# Minibinder design against phosphoglycerate mutase

The surface covered by this 72-residue minibinder combined a patch of aromatic and aliphatic side chains, a glycine-containing loop and a scattering of arginines. It belonged to the target, the 2,3-diphosphoglycerate-dependent phosphoglycerate mutase of a Chloroflexota bacterium. All structures and binding outcomes here were computed, not measured.

Target sequence: MNRIIILRHVESEANRAGVGLGRTDSPPTELGLEQLQLTVNALRDEPITRVLTSPLSRARELADAVGETHGVEATACDGLIELDVGELEGLEWPIVRKRFAEFLGQWRGNDSVTAPMPGGESLMDVLERARPLFEQLVADPSEGTGLMVTHNFVVKMLVVHALQMPPSEWRRIDTGLAGLTTFRIDDGVPAVVRLNDRHHLNGL

Starting binder: MSLTKEEYKKAAKEVGEEPDEDHVEIVDEMIEAFDNSIESFIIEFEWEEKFPDATVEKLRKIFEKVKEERLK

In silico complex, binder last:
């Protein structure tokens, strides 16, 4: 691929509600559908020839919509699903605070990369499953743009990988809903062109 | 969307808190993280470690008011 775009999913009902959201299949909100439309418009002139997506509907619906405008079928990839948040799934802060204070203390620091969610994944697990999909697009000799539609922690882990950053530095990477992160691929070397670009959402 | 000083001050006034412009970025960090609950949980945990209880309560009230207004 000449370029790789990593796209974070649109707003979902669980995002709006502020509950622990990992792998629960939460649908797009009305605002999420507006974000979807603006994102499709922003990408219409991009020479997209491959679309990889998380299987979760908040990502897959966006990927399918972009794919339709480019005549490309989106491929669902389990490697692009969000961090498994385990026992935190669906919980609100008062409950998380009571049950998992010790875990939260461990996770906030550089140990967050290796410390798994209770009953879930670590950020290293996310990196290990997502990285091969990114490298597949890097190694693909075909011209055009590969699109990856995914989630907050997957975007962060792929960016630290692409820039050869220590994975523990992931908090330096910001991601917004429907945010676009773009790499140009020069002789197998990713160069970041845009990071968390959300200008297409202006006016929402 | 980033939190403006005007939006912060309005929210502070509406919840009966004295605005502190040094807190605009602290509340904005939560606003930017709200769409990912795990990040917002970490920020709330950090507030409880960094600030006195009264300040944490103030930050939370202002954040919740901003969130409420944006969801209208």

A script chose the mutations, building each candidate on the running best, which was initially the starting binder.

## Helix 4, helix 3 and the loop before it

The first candidate carried L71G, at a helix 4 leucine that rested against target Arg16. Predicted binding weakened relative to the running best. No reliable pose emerged; glycine may have cost both that contact and some helix stability.

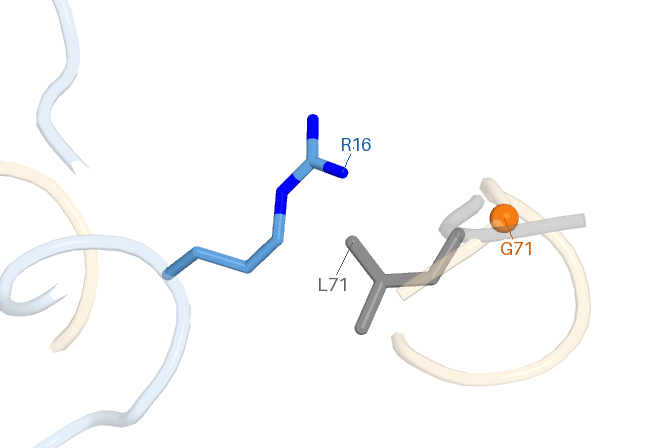
L71G, laid onto the earlier pose near target Arg16, with the old side chain gray, the new residue orange and the target blue. Here and below, any dashes link polar atoms that lie close in one sampled model; the description keeps to bonds found in a majority of the models.

F41Q replaced a helix 3 phenylalanine lying against target Glu92, Trp93 and Val96. The computed verdict was an impaired binder. Its placement was uncertain, but a polar amide was probably a poor substitute for a ring on this largely nonpolar patch.

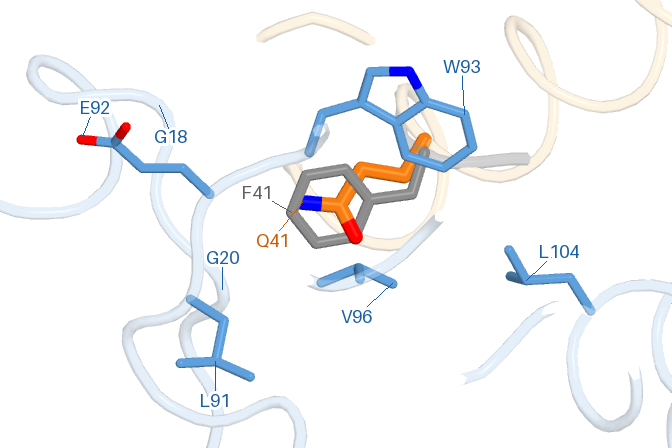
F41Q, with target residues including Glu92, Trp93 and Val96.

M1R, S37F and F41M came together. Binder Met1 had grazed target Arg198, binder Ser37 had hydrogen-bonded to the backbone of target Val19, Gly20 and Leu21, and binder Phe41 had covered the target's Trp93 patch. The modelled complex was likely looser than with the running best. It lacked a dependable pose. Phenylalanine cannot supply serine's side-chain hydrogen bonds, though no single mutation could be blamed.

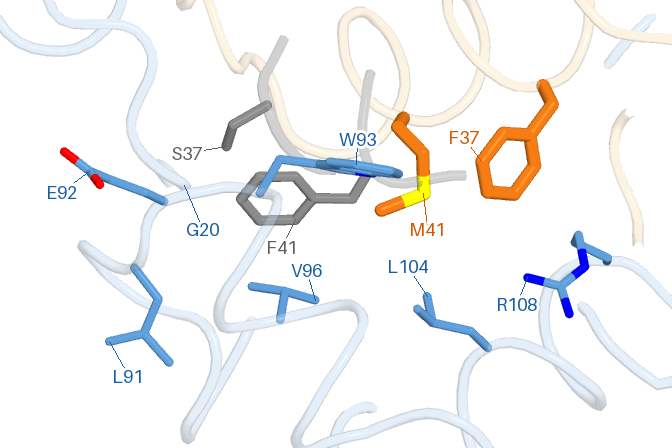
F41M and S37F near target Gly20, Glu92, Trp93 and Val96.

The next candidate combined N36S, I42S and E44V. Binder Asn36 had touched target Asn152 and Phe153; binder Ile42, target Leu104, Trp107 and Arg108; and binder Glu44, target Trp93, with a hydrogen bond. With these in place, the binder was predicted to underperform the running best. New contacts were unresolved, and lost packing was only one possible cause.

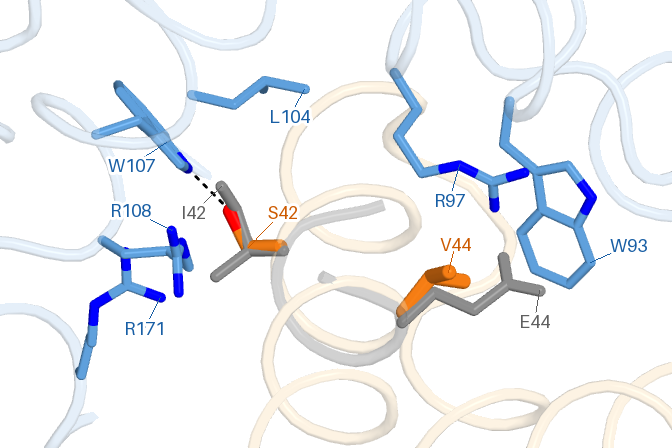
I42S and E44V near target Trp93, Leu104, Trp107 and Arg108.

N36I changed only the loop asparagine beside target Asn152 and Phe153. Binding dropped, per the model. No convincing pose remained, and the position may prefer asparagine's polar amide or its backbone geometry.

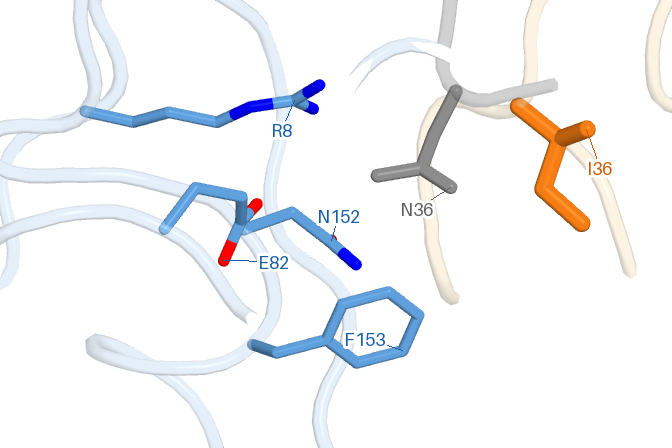
N36I, laid onto the earlier pose near target Asn152 and Phe153.

F45L shrank a helix 3 side chain that spanned target Trp93, Ala101, Leu104, Gly105 and Arg108. The prediction was weaker binding than the running best. The candidate could not be placed reliably; leucine presumably covered too little of this broad patch.

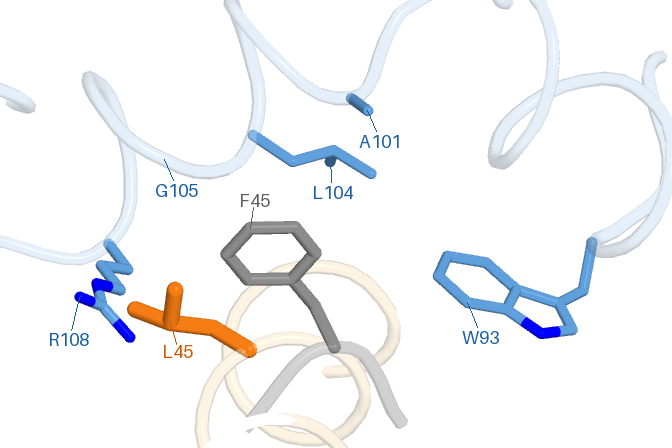
F45L, laid onto the earlier pose among target Trp93, Ala101, Leu104, Gly105 and Arg108.

## The hydrophobic pocket and its surroundings

I38M altered the helix 3 isoleucine seated among target Val85, Leu88, Trp107 and Phe153. The model's verdict was a greatly improved binder, which became the running best. Methionine kept those neighbors and also reached target Met117, suggesting a better-filled pocket. Elsewhere, binder Glu29 gained a salt bridge to target Arg171, and binder Glu39 a hydrogen bond to target Asn152. Binder Ser37 traded target Gly20 for Gly18, while binder Ile42 and Phe45 lost target Leu104 and Trp93, respectively. The benefit may therefore have involved a wider resettling.

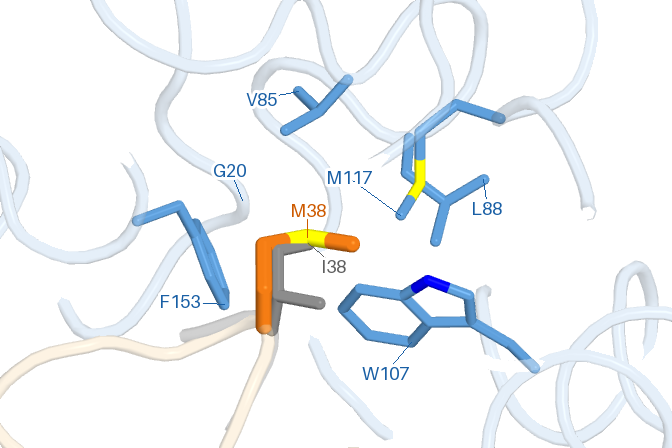
I38M among target Val85, Leu88, Trp107, Met117 and Phe153.

I26L changed a helix 2 residue with no lasting target contact. The complex was predicted to be looser than with the running best. Leucine made no lasting contact either, and binder Ile42 shifted from target Trp170 to Leu104. The contacts did not clearly explain the loss.

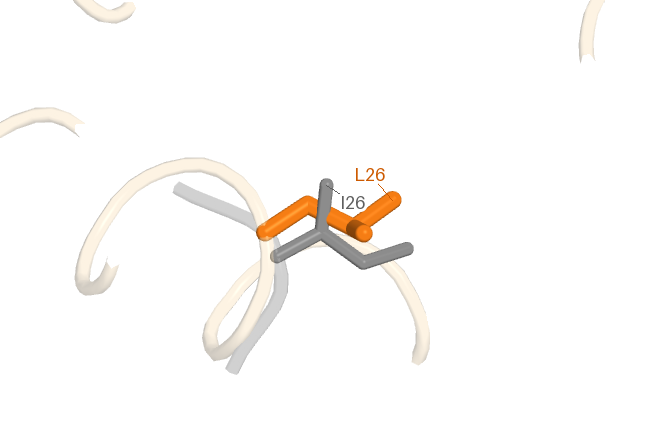
I26L, with no target residue close enough to draw.

E44L replaced the helix 3 glutamate leaning on target Trp93. With it in place, the modelled binder appeared to underperform the running best. Leucine still touched that tryptophan, which binder Glu48 now also engaged. However, binder Glu29, Ser37 and Ile42 lost their links to target Arg171, Gly18 and Trp170, respectively, which may have outweighed the gains.

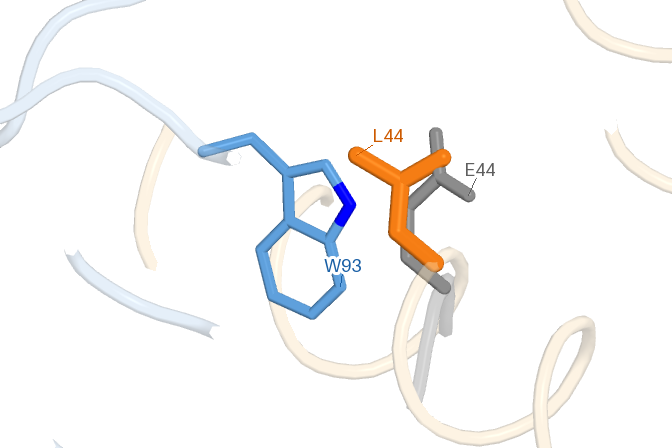
E44L beside target Trp93.

## The loop at target Arg8 and the interface rim

D35T changed a loop aspartate that formed a salt bridge with target Arg8, made backbone hydrogen bonds to target Arg8 and Asn15, and touched target Leu177. Predicted binding rose, and the mutation was carried forward. Threonine replaced the salt bridge with a hydrogen bond and kept the rest. A neutral hydroxyl may have been less costly to withdraw from water than a carboxylate.

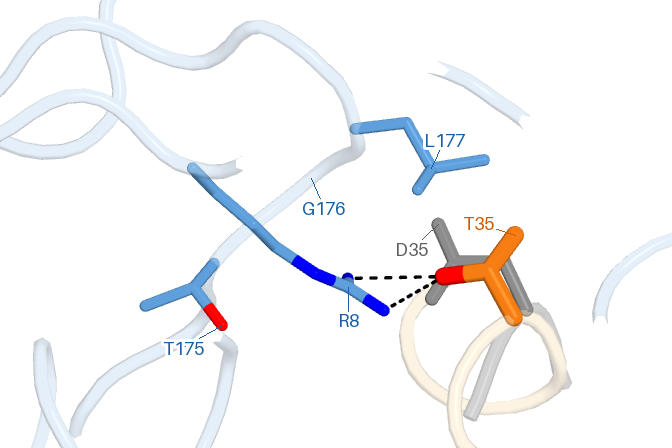
D35T near target Arg8, Thr175, Gly176 and Leu177.

K67L replaced a helix 4 lysine that only brushed target Arg16. Computed binding weakened sharply relative to the running best. No trustworthy pose resulted, and so marginal a contact did not explain so large a loss.

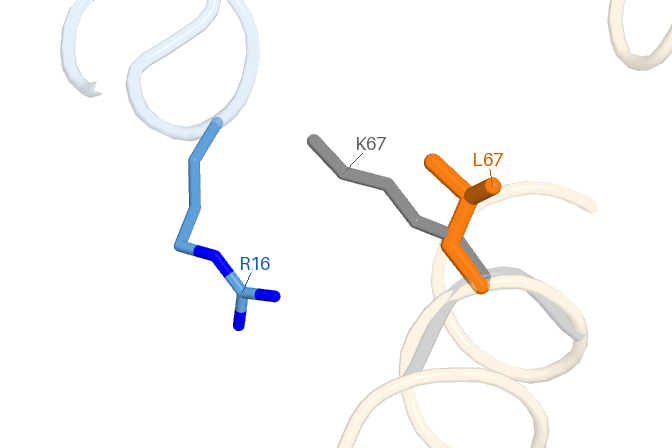
K67L, laid onto the earlier pose near target Arg16.

E29R, N36R and E48W were tried together. Binder Glu29 and Glu48 had formed salt bridges with target Arg171 and Arg97, respectively, and binder Asn36 had sat against target Asn152 and Phe153. The predicted verdict was a severely impaired binder. Its pose was unresolved. Lost charge pairing and crowding at the loop were plausible causes but could not be separated.

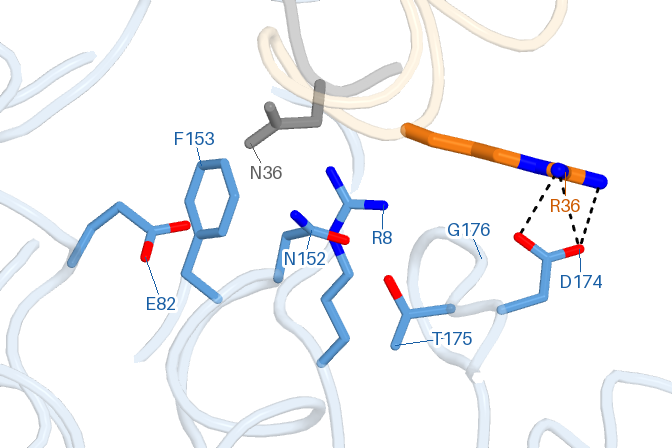
N36R near target Arg8, Glu82, Asn152 and Phe153.

R60D reversed the charge of a helix 4 residue in glancing contact with target Trp93. The modelled complex was likely far looser than with the running best. No clear placement emerged, and the contacts offered little explanation; the binder's own fold may have suffered.

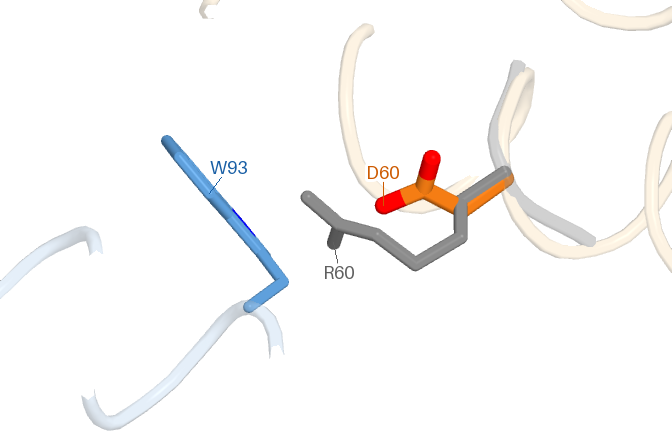
R60D, laid onto the earlier pose near target Trp93.

## Target Asp174 and the central contacts

Another candidate combined E32R, M38I and E44L. Binder Glu32, in helix 2, had sat near the like-charged target Asp174, binder Met38 in the hydrophobic pocket, and binder Glu44 against target Trp93. With these in place, the binder was predicted to outbind the running best, and all three were kept. Binder Arg32 formed a salt bridge with target Asp174, binder Ile38 held all of methionine's contacts, including target Met117, and binder Leu44 stayed on target Trp93. Binder Ser37 exchanged its bond to target Gly18 for one to Leu21. Turning repulsion into attraction was a plausible cause, since the other two residues had fared worse earlier, but E32R was never tested alone.

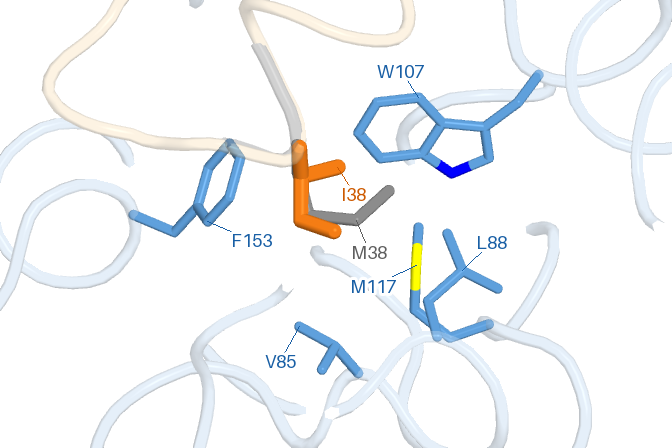
M38I among target Val85, Leu88, Trp107, Met117 and Phe153.

F41L removed the binder ring that now lay across target Gly20, Glu92, Trp93 and Val96. Binding fell steeply, per the model. Leucine reached only target Trp93 and Val96, and binder Phe45 lost target Ala101. Taken with F41Q, this suggested that the site needed the ring's breadth as well as its nonpolar character.

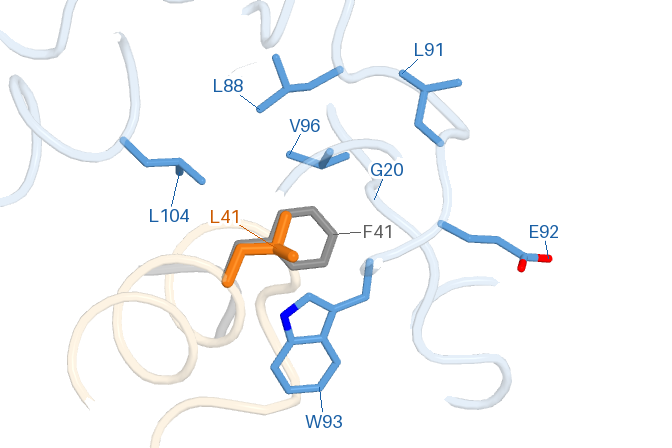
F41L near target Gly20, Glu92, Trp93 and Val96.

I42S replaced the helix 3 isoleucine nestled against target Leu104 and Trp107. Predicted binding weakened relative to the running best. Serine touched target Trp107 and Arg108 but not Leu104. Target Arg171 lost its salt bridges, and target Arg108 paired with binder Glu29 and Glu46 in place of Glu49. Reduced nonpolar packing probably contributed.

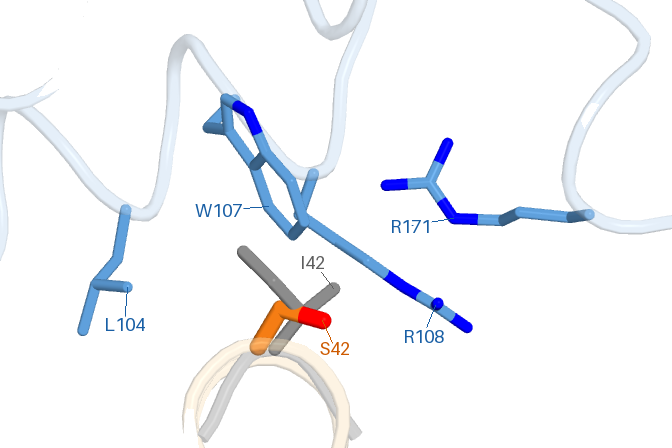
I42S near target Leu104, Trp107, Arg108 and Arg171.

T35D restored aspartate where the binder's threonine had hydrogen-bonded to target Arg8 and Asn15 and touched Leu177. The computed verdict was a greatly impaired binder. The salt bridge to target Arg8 returned, but the backbone hydrogen bond to it disappeared, and binder Ile38 lost target Met117. Charge pairing again seemed to suit this loop less well than threonine's hydrogen bonding.

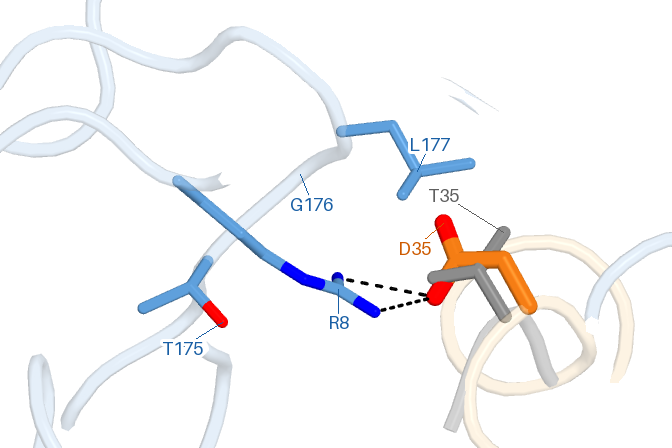
T35D near target Arg8, Thr175, Gly176 and Leu177.

## The whole interface

The best design overall carried E32R, D35T and E44L, with position 38 back at isoleucine. It was predicted to bind far better than the starting binder, through a confidently modelled interface.

Final binder: MSLTKEEYKKAAKEVGEEPDEDHVEIVDEMIRAFTNSIESFIILFEWEEKFPDATVEKLRKIFEKVKEERLK

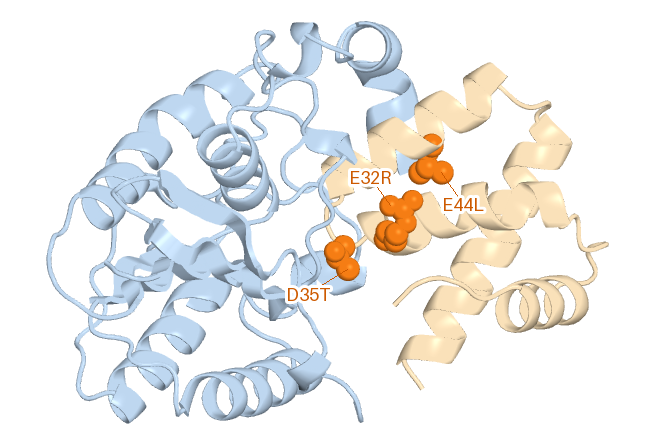
The final complex, with the target pale blue, the binder pale orange and side chains that differ from the start as orange spheres.

The predictions favored a nonpolar face on binder helix 3: isoleucine or methionine at 38, reaching target Met117; phenylalanine at 41 and 45; and isoleucine at 42. Smaller or more polar replacements at 41, 42 and 45 fared worse. Beside that face, they favored neutral polar binder residues: Thr35 at target Arg8, Asn36 against target Asn152 and Phe153, and Ser37 on the target's loop backbone, although the serine was never changed alone.

Around the rim, the favored design matched charges, with binder Arg32 facing target Asp174 and binder glutamates 29, 39, 46, 48 and 49 facing the target's arginines and Lys156. Binder Leu44 had no demonstrated benefit of its own. The predictions argued against aspartate at 35, despite its salt bridge, and against treating binder positions 26, 60, 67 and 71 as free to change merely because they had little contact with the target.